Mutations in a minibinder against FliT

The target is the flagellar protein FliT from Priestia taiwanensis. The binding site runs along its helices, where hydrophobic side chains lie among charged ones, and takes in a proline-rich loop.

Target sequence: MGIVQQVYEVTKELHELVDAAYEKDNRDAHIESVEALLEKRDALLEQLEPPYSREERMMGLQIVEMNEHVKVGLQRLKQEVKVDIQQLNKQKQHGQKYRNPYGNTSMDGMFLDKRN

Starting binder sequence: MKEIKEAFEKLKKRLKKLYKRFEEASKKEKNGEANKPFLELIMSEIEIVEIKKDIKILKEELKQ

This is the structural model for those sequences.
């Protein structure tokens, strides 16, 4: 099986995986599965070398098409994590206050212990 | 923290390789070698690596 064909197959697996349903409690495991496939594909992509035959170029178009779905799936995962962080940050601000606008110092500023 | 640092450096190296490959492929495309789908694939991969990096950063932020 040629390298372009192997990239096609793993990209198809990636597309199917990013579209797969998962429970929120399993999201980290799901992301790790996606990352493992991406790493497998990275190794294959490094082996891609021109020139490409007509068949390989046609397959390349299909790979690009599937890769758009992979990108959308990854952005969806990113957004879900981002929403969780936004909820957590709101909880932190709600729980504790005492900040004038300037009082929100950097972590170094929050390490007031270091001034000791 | 060292795990995040190692993962970040790994992704940074991948991005450097992909940008280099993009430049090389672009030269060949300008010379009429008709490698267009694979040029697009390299750009798509750069975007994927950046999204992957963002997810890793966000996941670490969520842990604290």
């Amino acid at each position: 099986m040629g390298i372009v064909q192997q990239v096609y197959e793993v990209t198809k697996e990636l597309h199917e995986l990013v579209d797969a349903a998962y429970e929120k409690d399993n999201r980290d495991a799901h992301i790790e599965s996606v990352e493992a496939l991406l790493e497998k594909r990275d190794a294959l992509l490094e082996q891609l070398e021109p020139p490409y035959s007509r068949e390989e170029r046609m397959m390349g178009l299909q790979i690009v098409e599937m890769n758009e779905h992979v990108k959308v799936g990854l952005q969806r995962l990113k957004q879900e994590v981002k929403v969780d962080i936004q909820q957590l940050n709101k909880q932190k601000q709600h729980g504790q206050k005492y900040r004038n606008p300037y009082g929100n110092t950097s972590m170094d500023g929050m390490f007031l212990d270091k001034r000791n | 923290m060292k795990e995040i640092k190692e993962a970040f450096e790994k992704l940074k190296k991948r991005l450097k390789k992909l940008y280099k490959r993009f430049e090389e492929a672009s030269k060949k495309e300008k010379n009429g070698e008709a490698n267009k789908p694979f040029l697009e694939l390299i750009m798509s991969e750069i975007e994927i690596v950046e999204i992957k990096k963002d997810i890793k950063i966000l996941k670490e932020e969520l842990k604290q």

The binder has 64 residues and two helices. Helix 1 lies near target D42 and E46, and helix 2 stretches from target Y52 and G60 to I85. All structures and effects on binding are computed estimates, with no experimental test. Each mutant is built from and compared with the reference, the best design so far, which is initially the starting binder.

1. A34K replaces a helix 2 alanine that only grazes target R57. The mutation is predicted to be harmless but no improvement, and is not kept. The lysine rests against R57, and binder L62 reaches target L88. Extra contact between two positive side chains probably offers little.

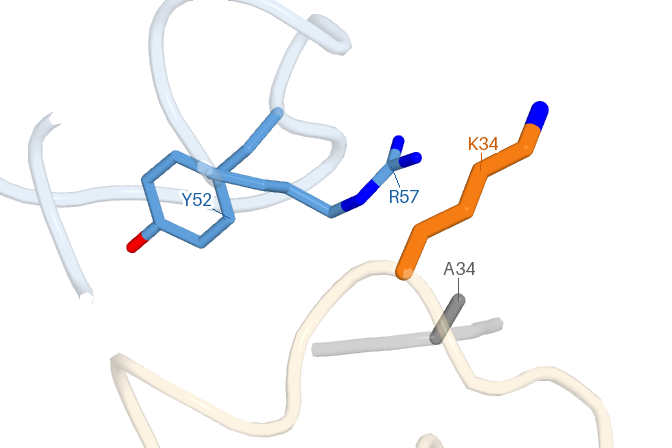
A34K beside target Y52 and R57, with the old side chain in gray, the new one in orange and target residues in blue. These views use one predicted model apiece and draw its polar contacts as dashes; the discussion ignores those that don't recur across predictions.

2. E45Y and I55L both alter helix 2. Binder E45 forms a salt bridge with target R41, touches L45 and sits near the like charge of D42, while binder I55 contacts target I31, L74 and K78. The pair is expected neither to help nor to hurt, and the reference stands. The tyrosine hydrogen-bonds to target D42 and the L38 backbone, but the leucine loses L74. Binder F22 gains the target loop as binder K10 and R14 each lose a salt bridge, so gains and losses may cancel.

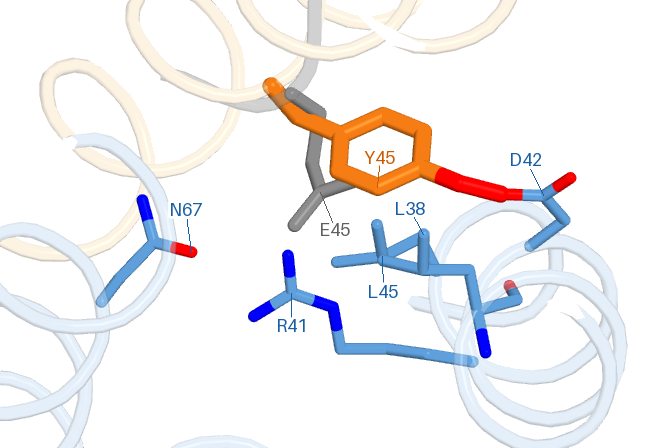
E45Y among target L38, R41, D42, L45 and N67.

3. P37N and I51T put polar residues in helix 2, where the proline lies against target G60 and L61 and the isoleucine against target L74 and Q75. By the model, this mutant is less likely to bind, and it is dropped. Both new residues keep those neighbors, with the asparagine adding target V64 and the threonine touching K78 and hydrogen-bonding to Q75. Polar groups may suit these largely nonpolar surfaces poorly, though neither mutation is tested alone.

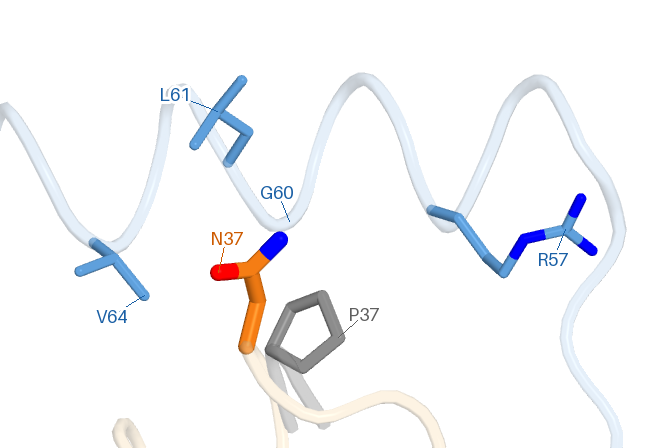
P37N with target R57, G60, L61 and V64.

4. A34S changes the same alanine at the edge of target R57. It is predicted to be neutral and is not adopted. The serine touches R57 and hydrogen-bonds to it through the binder backbone. Since lysine also makes little difference, this position appears tolerant.

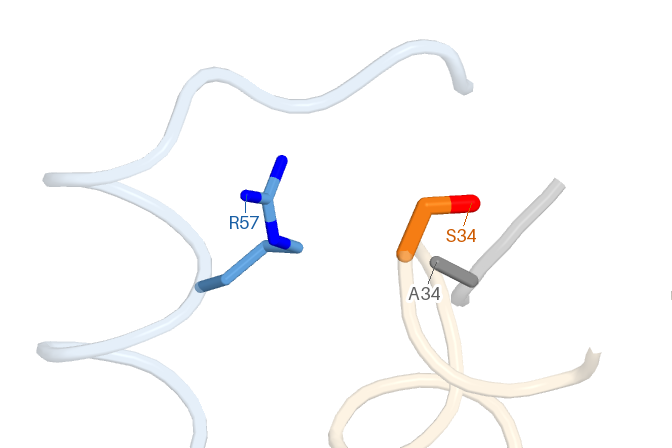
A34S next to target R57.

5. E61L replaces a glutamate near the end of helix 2 that scarcely reaches target I85. Binding is expected to stay about the same, so the reference is unchanged. The leucine makes equally little contact, and probably sits too far out to bury its hydrophobic surface.

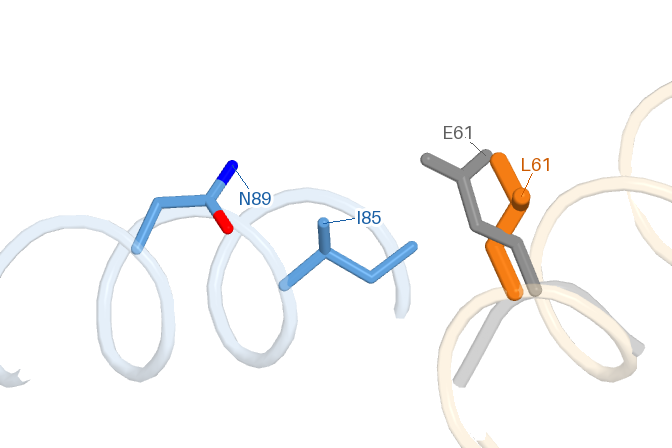
E61L near target I85 and N89.

6. R21E reverses a charge in helix 1, where the arginine hydrogen-bonds to the backbone of target L45 and L48. The mutation is predicted to be helpful, and this mutant becomes the reference. The glutamate has no stable target contact. However, binder L18 now meets target L45 and E46, and binder F22 meets target L48, while the salt bridges from binder K10 to target E39 and binder R14 to target D42 disappear. Removing the arginine seems to let helix 1 settle with its hydrophobic side chains against the target.

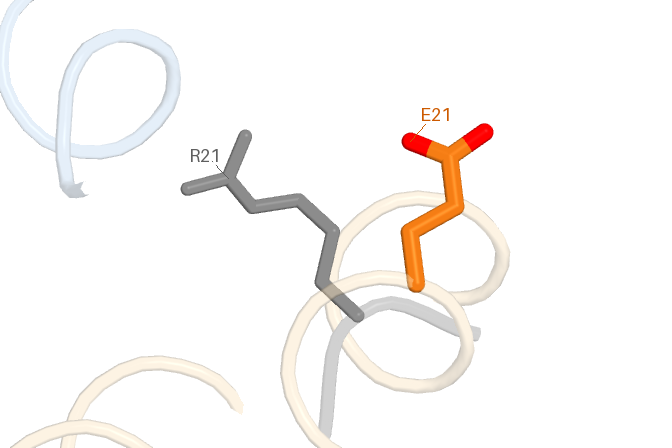
R21E with the old binder laid onto the new pose and no target residue close enough to draw.

7. E33G and K52F are made together in helix 2. Binder E33 barely reaches target R57, and binder K52 touches target L38 and forms a salt bridge with D42. The combination is predicted to be harmless, without benefit, and is not retained. The glycine makes no lasting contact, while the phenylalanine spreads over target I31, V34, E35 and L38. Its burial may be offset by the lost salt bridge or by glycine's tendency to weaken helices.

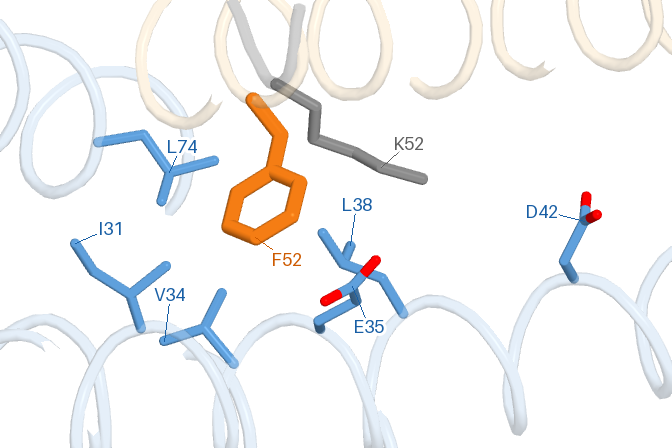
K52F with target I31, V34, E35, L38, D42 and L74.

8. N35E adds a charge early in helix 2, where the asparagine brushes target P50, P51 and Y52. The mutant is much less likely to bind, by the model, and is discarded. The glutamate lies against P50 and Y52. A charge may be costly to bury against these rings, but the contacts do not explain so large an effect.

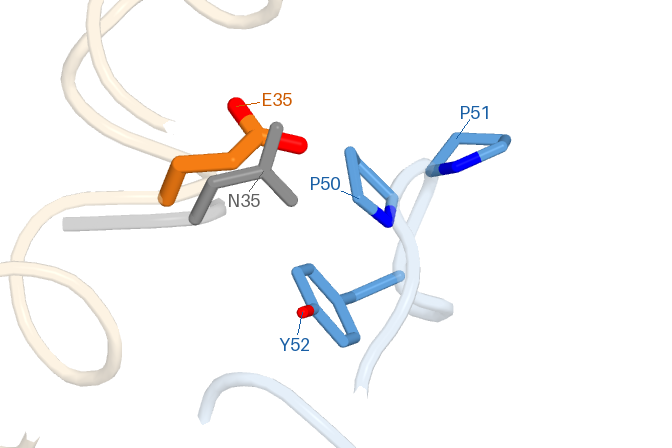
N35E at target P50, P51 and Y52.

9. A25M and L58I affect one helix each. Binder A25 sits against target P50, and binder L58 against target V81, K82 and I85. The pair is expected to hurt greatly, and neither mutation is kept. The isoleucine retains its neighbors and adds target K78, but the methionine only skims P50 and Y52. Binder L18 loses target L45 and E46, and binder F22 loses L48. The larger residue at 25 may push helix 1 away, although L58I could also contribute.

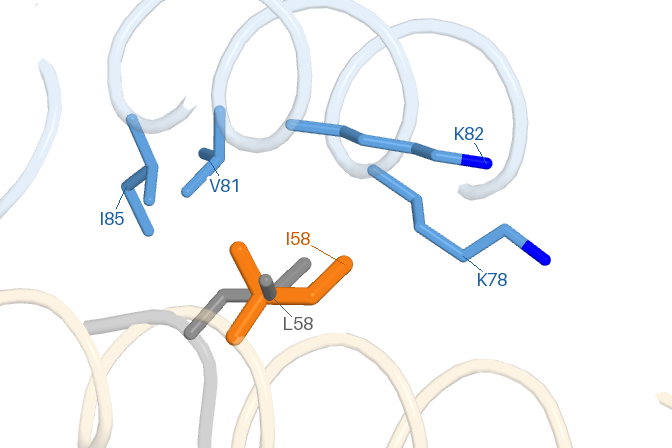
L58I with target K78, V81, K82 and I85.

10. F22L shrinks the helix 1 residue that covers target L48, P50 and Y52. It is predicted to be very harmful and is rejected. The leucine holds no steady contact, and binder L18 also leaves the target. New salt bridges from binder R14 to target D42 and binder K17 to target E46 do not compensate. The aromatic ring probably anchors helix 1 with a reach that leucine lacks.

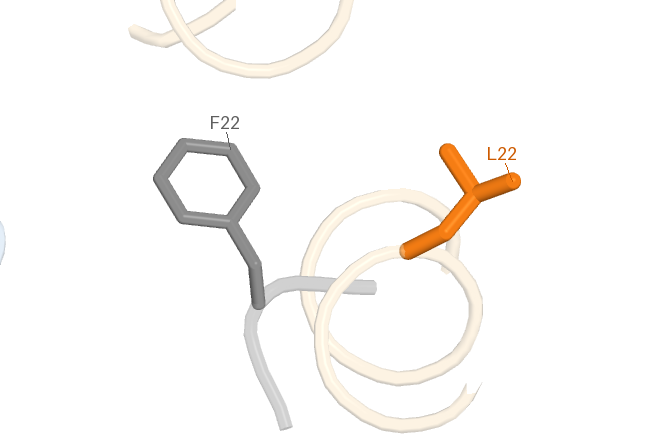
F22L with the old binder laid onto the new pose and no target residue near enough to show.

11. R14N and L18H change helix 1, where the arginine forms a salt bridge with target E46 and the leucine contacts target L45 and E46. The model makes this mutant less likely to bind, and the reference stays. The asparagine hydrogen-bonds to the target L45 backbone. The histidine lies against target L48, P50 and Y52, hydrogen-bonding to Y52, and binder A25 loses P50. These new partners suggest that helix 1 slides into a poorer position, with either mutation possibly responsible.

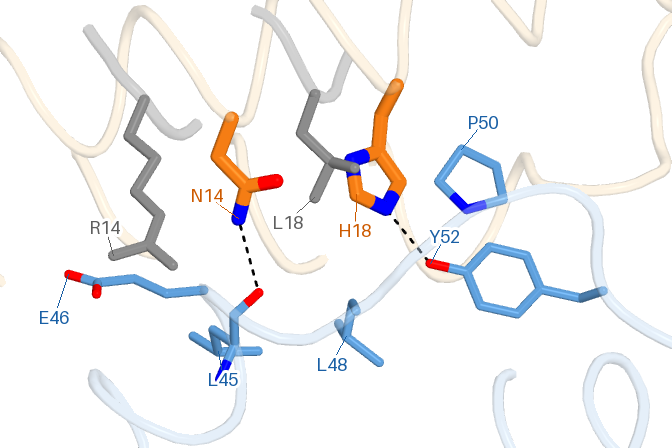
R14N and L18H with target L45, E46, L48, P50 and Y52, the old binder laid onto the new pose.

12. L41I is combined with K52F in helix 2. Binder L41 contacts target L45, I63 and N67, and binder K52 touches target L38 and pairs with D42. Together they are expected to help, and both enter the reference. The isoleucine sits against target G60, I63 and V64, and the phenylalanine again covers I31, V34, E35 and L38. Binder S44 shifts its hydrogen bond from target N67 to K71. Better hydrophobic fit is a plausible cause. K52F brings no gain alongside E33G, so L41I may matter here, but neither is isolated.

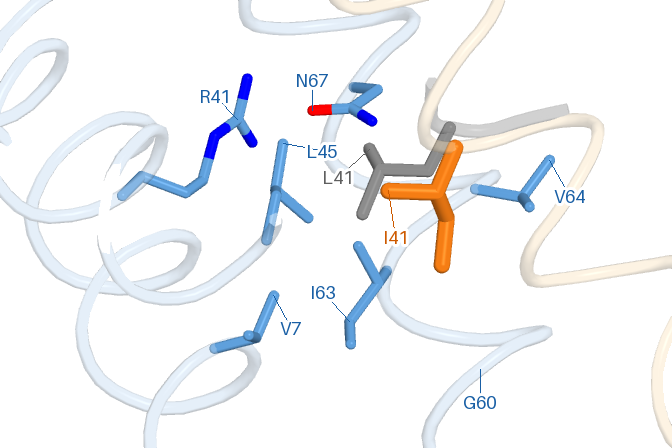
L41I among target V7, R41, L45, G60, I63, V64 and N67.

13. S44Q and K56M are both in helix 2. The serine touches target N67 and hydrogen-bonds to K71, and the lysine forms a salt bridge with target E35. This pair is predicted to be strongly harmful and is not carried forward. The glutamine hydrogen-bonds to target N67, E68 and the V64 backbone, while the methionine loses the salt bridge and only grazes target I31. Binder L18 loses its contacts and binder F22 loses target L48. The bulkier glutamine may tilt the binder, or the missing salt bridge may loosen it.

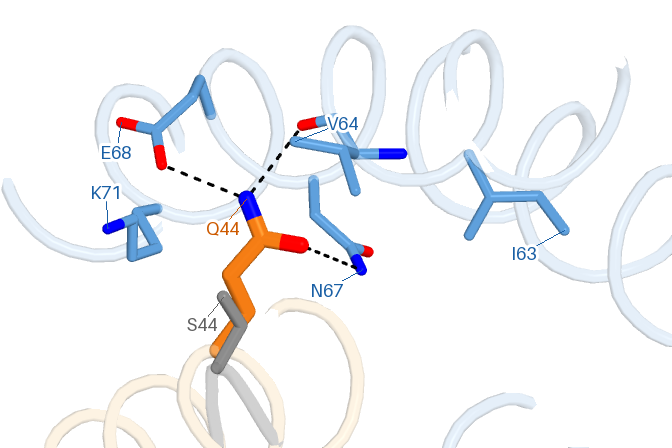
S44Q with target I63, V64, N67, E68 and K71.

14. L11Y and K59R enlarge a helix 1 leucine that hardly touches target D42 and a helix 2 lysine that lies against target D28 and I31. The mutant is less likely to bind, by the model, and is set aside. The tyrosine hydrogen-bonds to D42, the arginine adds a salt bridge with target E32, and binder E45 loses contact with D42. These contacts offer no clear reason for the decline.

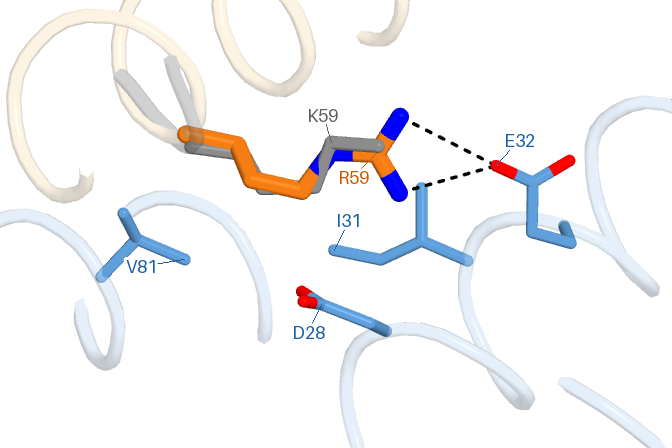
K59R with target D28, I31, E32 and V81.

15. E21K returns a positive charge to helix 1, replacing a glutamate with no stable target contact. It is expected to hurt badly, so the glutamate stays. Like the original arginine, the lysine hydrogen-bonds to the target L48 backbone. Binder R14 and K17 form salt bridges with target D42 and E46, while binder L18 loses L45 and E46 and binder F22 loses L48. A long positive side chain here apparently holds helix 1 in a pose that sacrifices hydrophobic packing.

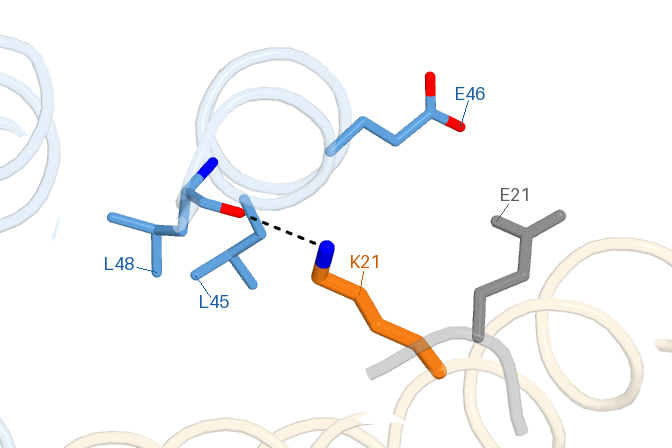
E21K with target L45, E46 and L48, the old binder laid onto the new pose.

16. E21K is paired with K63R. Binder E21 has no steady target partner, and binder K63, near the C-terminus, just reaches target D28. The mutant is predicted to be much less likely to bind and is not kept. The arginine makes no stable contact. The lysine again hydrogen-bonds to the target L48 backbone, and the same L18 and F22 contacts vanish. E21K alone has a similar effect and is probably the cause.

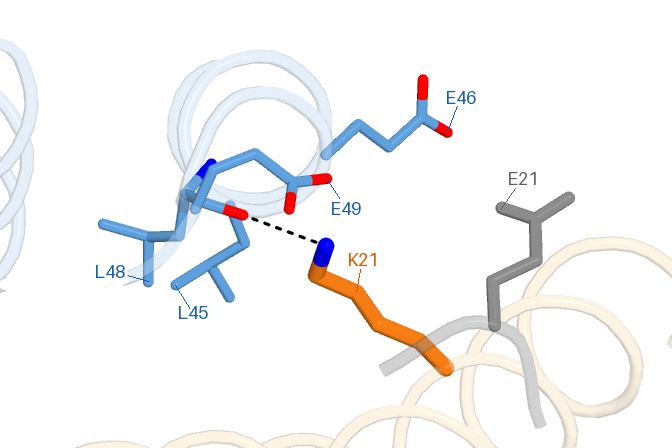
E21K with target L45, E46, L48 and E49, the old binder laid onto the new pose.

The best design is mutant 12, which carries R21E, L41I and K52F. By the model, it is far more likely to bind than the starting design, and its interface is predicted with confidence.

Final binder sequence: MKEIKEAFEKLKKRLKKLYKEFEEASKKEKNGEANKPFLEIIMSEIEIVEIFKDIKILKEELKQ

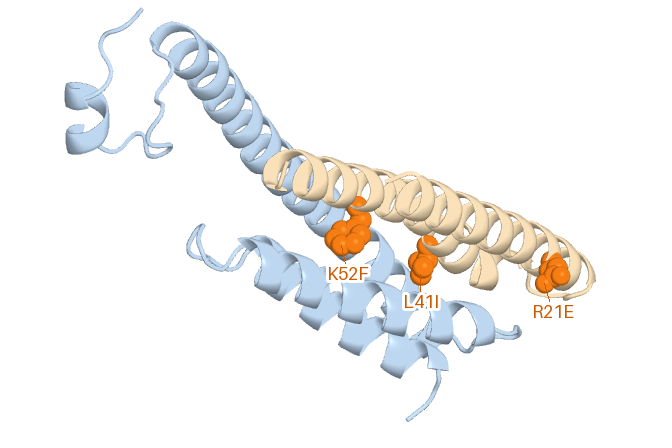
The final complex, with the target in pale blue, the binder in pale orange and side chains that differ from the start as orange spheres.

Against this target, the predictions favor a binder whose helix 1 packs closely on target L45 and the L48–Y52 loop. That means an aromatic ring at binder position 22, and probably leucine at 18 and a small residue at 25. At position 21, glutamate is preferred to arginine or lysine, even though it makes no steady contact itself.

Along helix 2, the favored design uses hydrophobic side chains: F38 against target V4 and Y52, I41 against G60, I63 and V64, F52 against I31, V34 and L38, and I48, I51, I55, L58 and L62 along the stretch from target V70 to L88. Salt bridges flank them, joining binder R14, E45, E47, D54 and K56 to target E46, R41, K71, K78 and E35, respectively. Most of these residues are not tested individually. Binder positions 34 and 61 appear tolerant.

The predictions argue against a positive charge at binder position 21, leucine at 22 and glutamate at 35. Paired mutations also suggest caution with polar residues at 37 and 51 and larger ones at 25 and 44. Added hydrogen bonds and salt bridges do not improve predicted binding when they come at the cost of the hydrophobic packing of helix 1.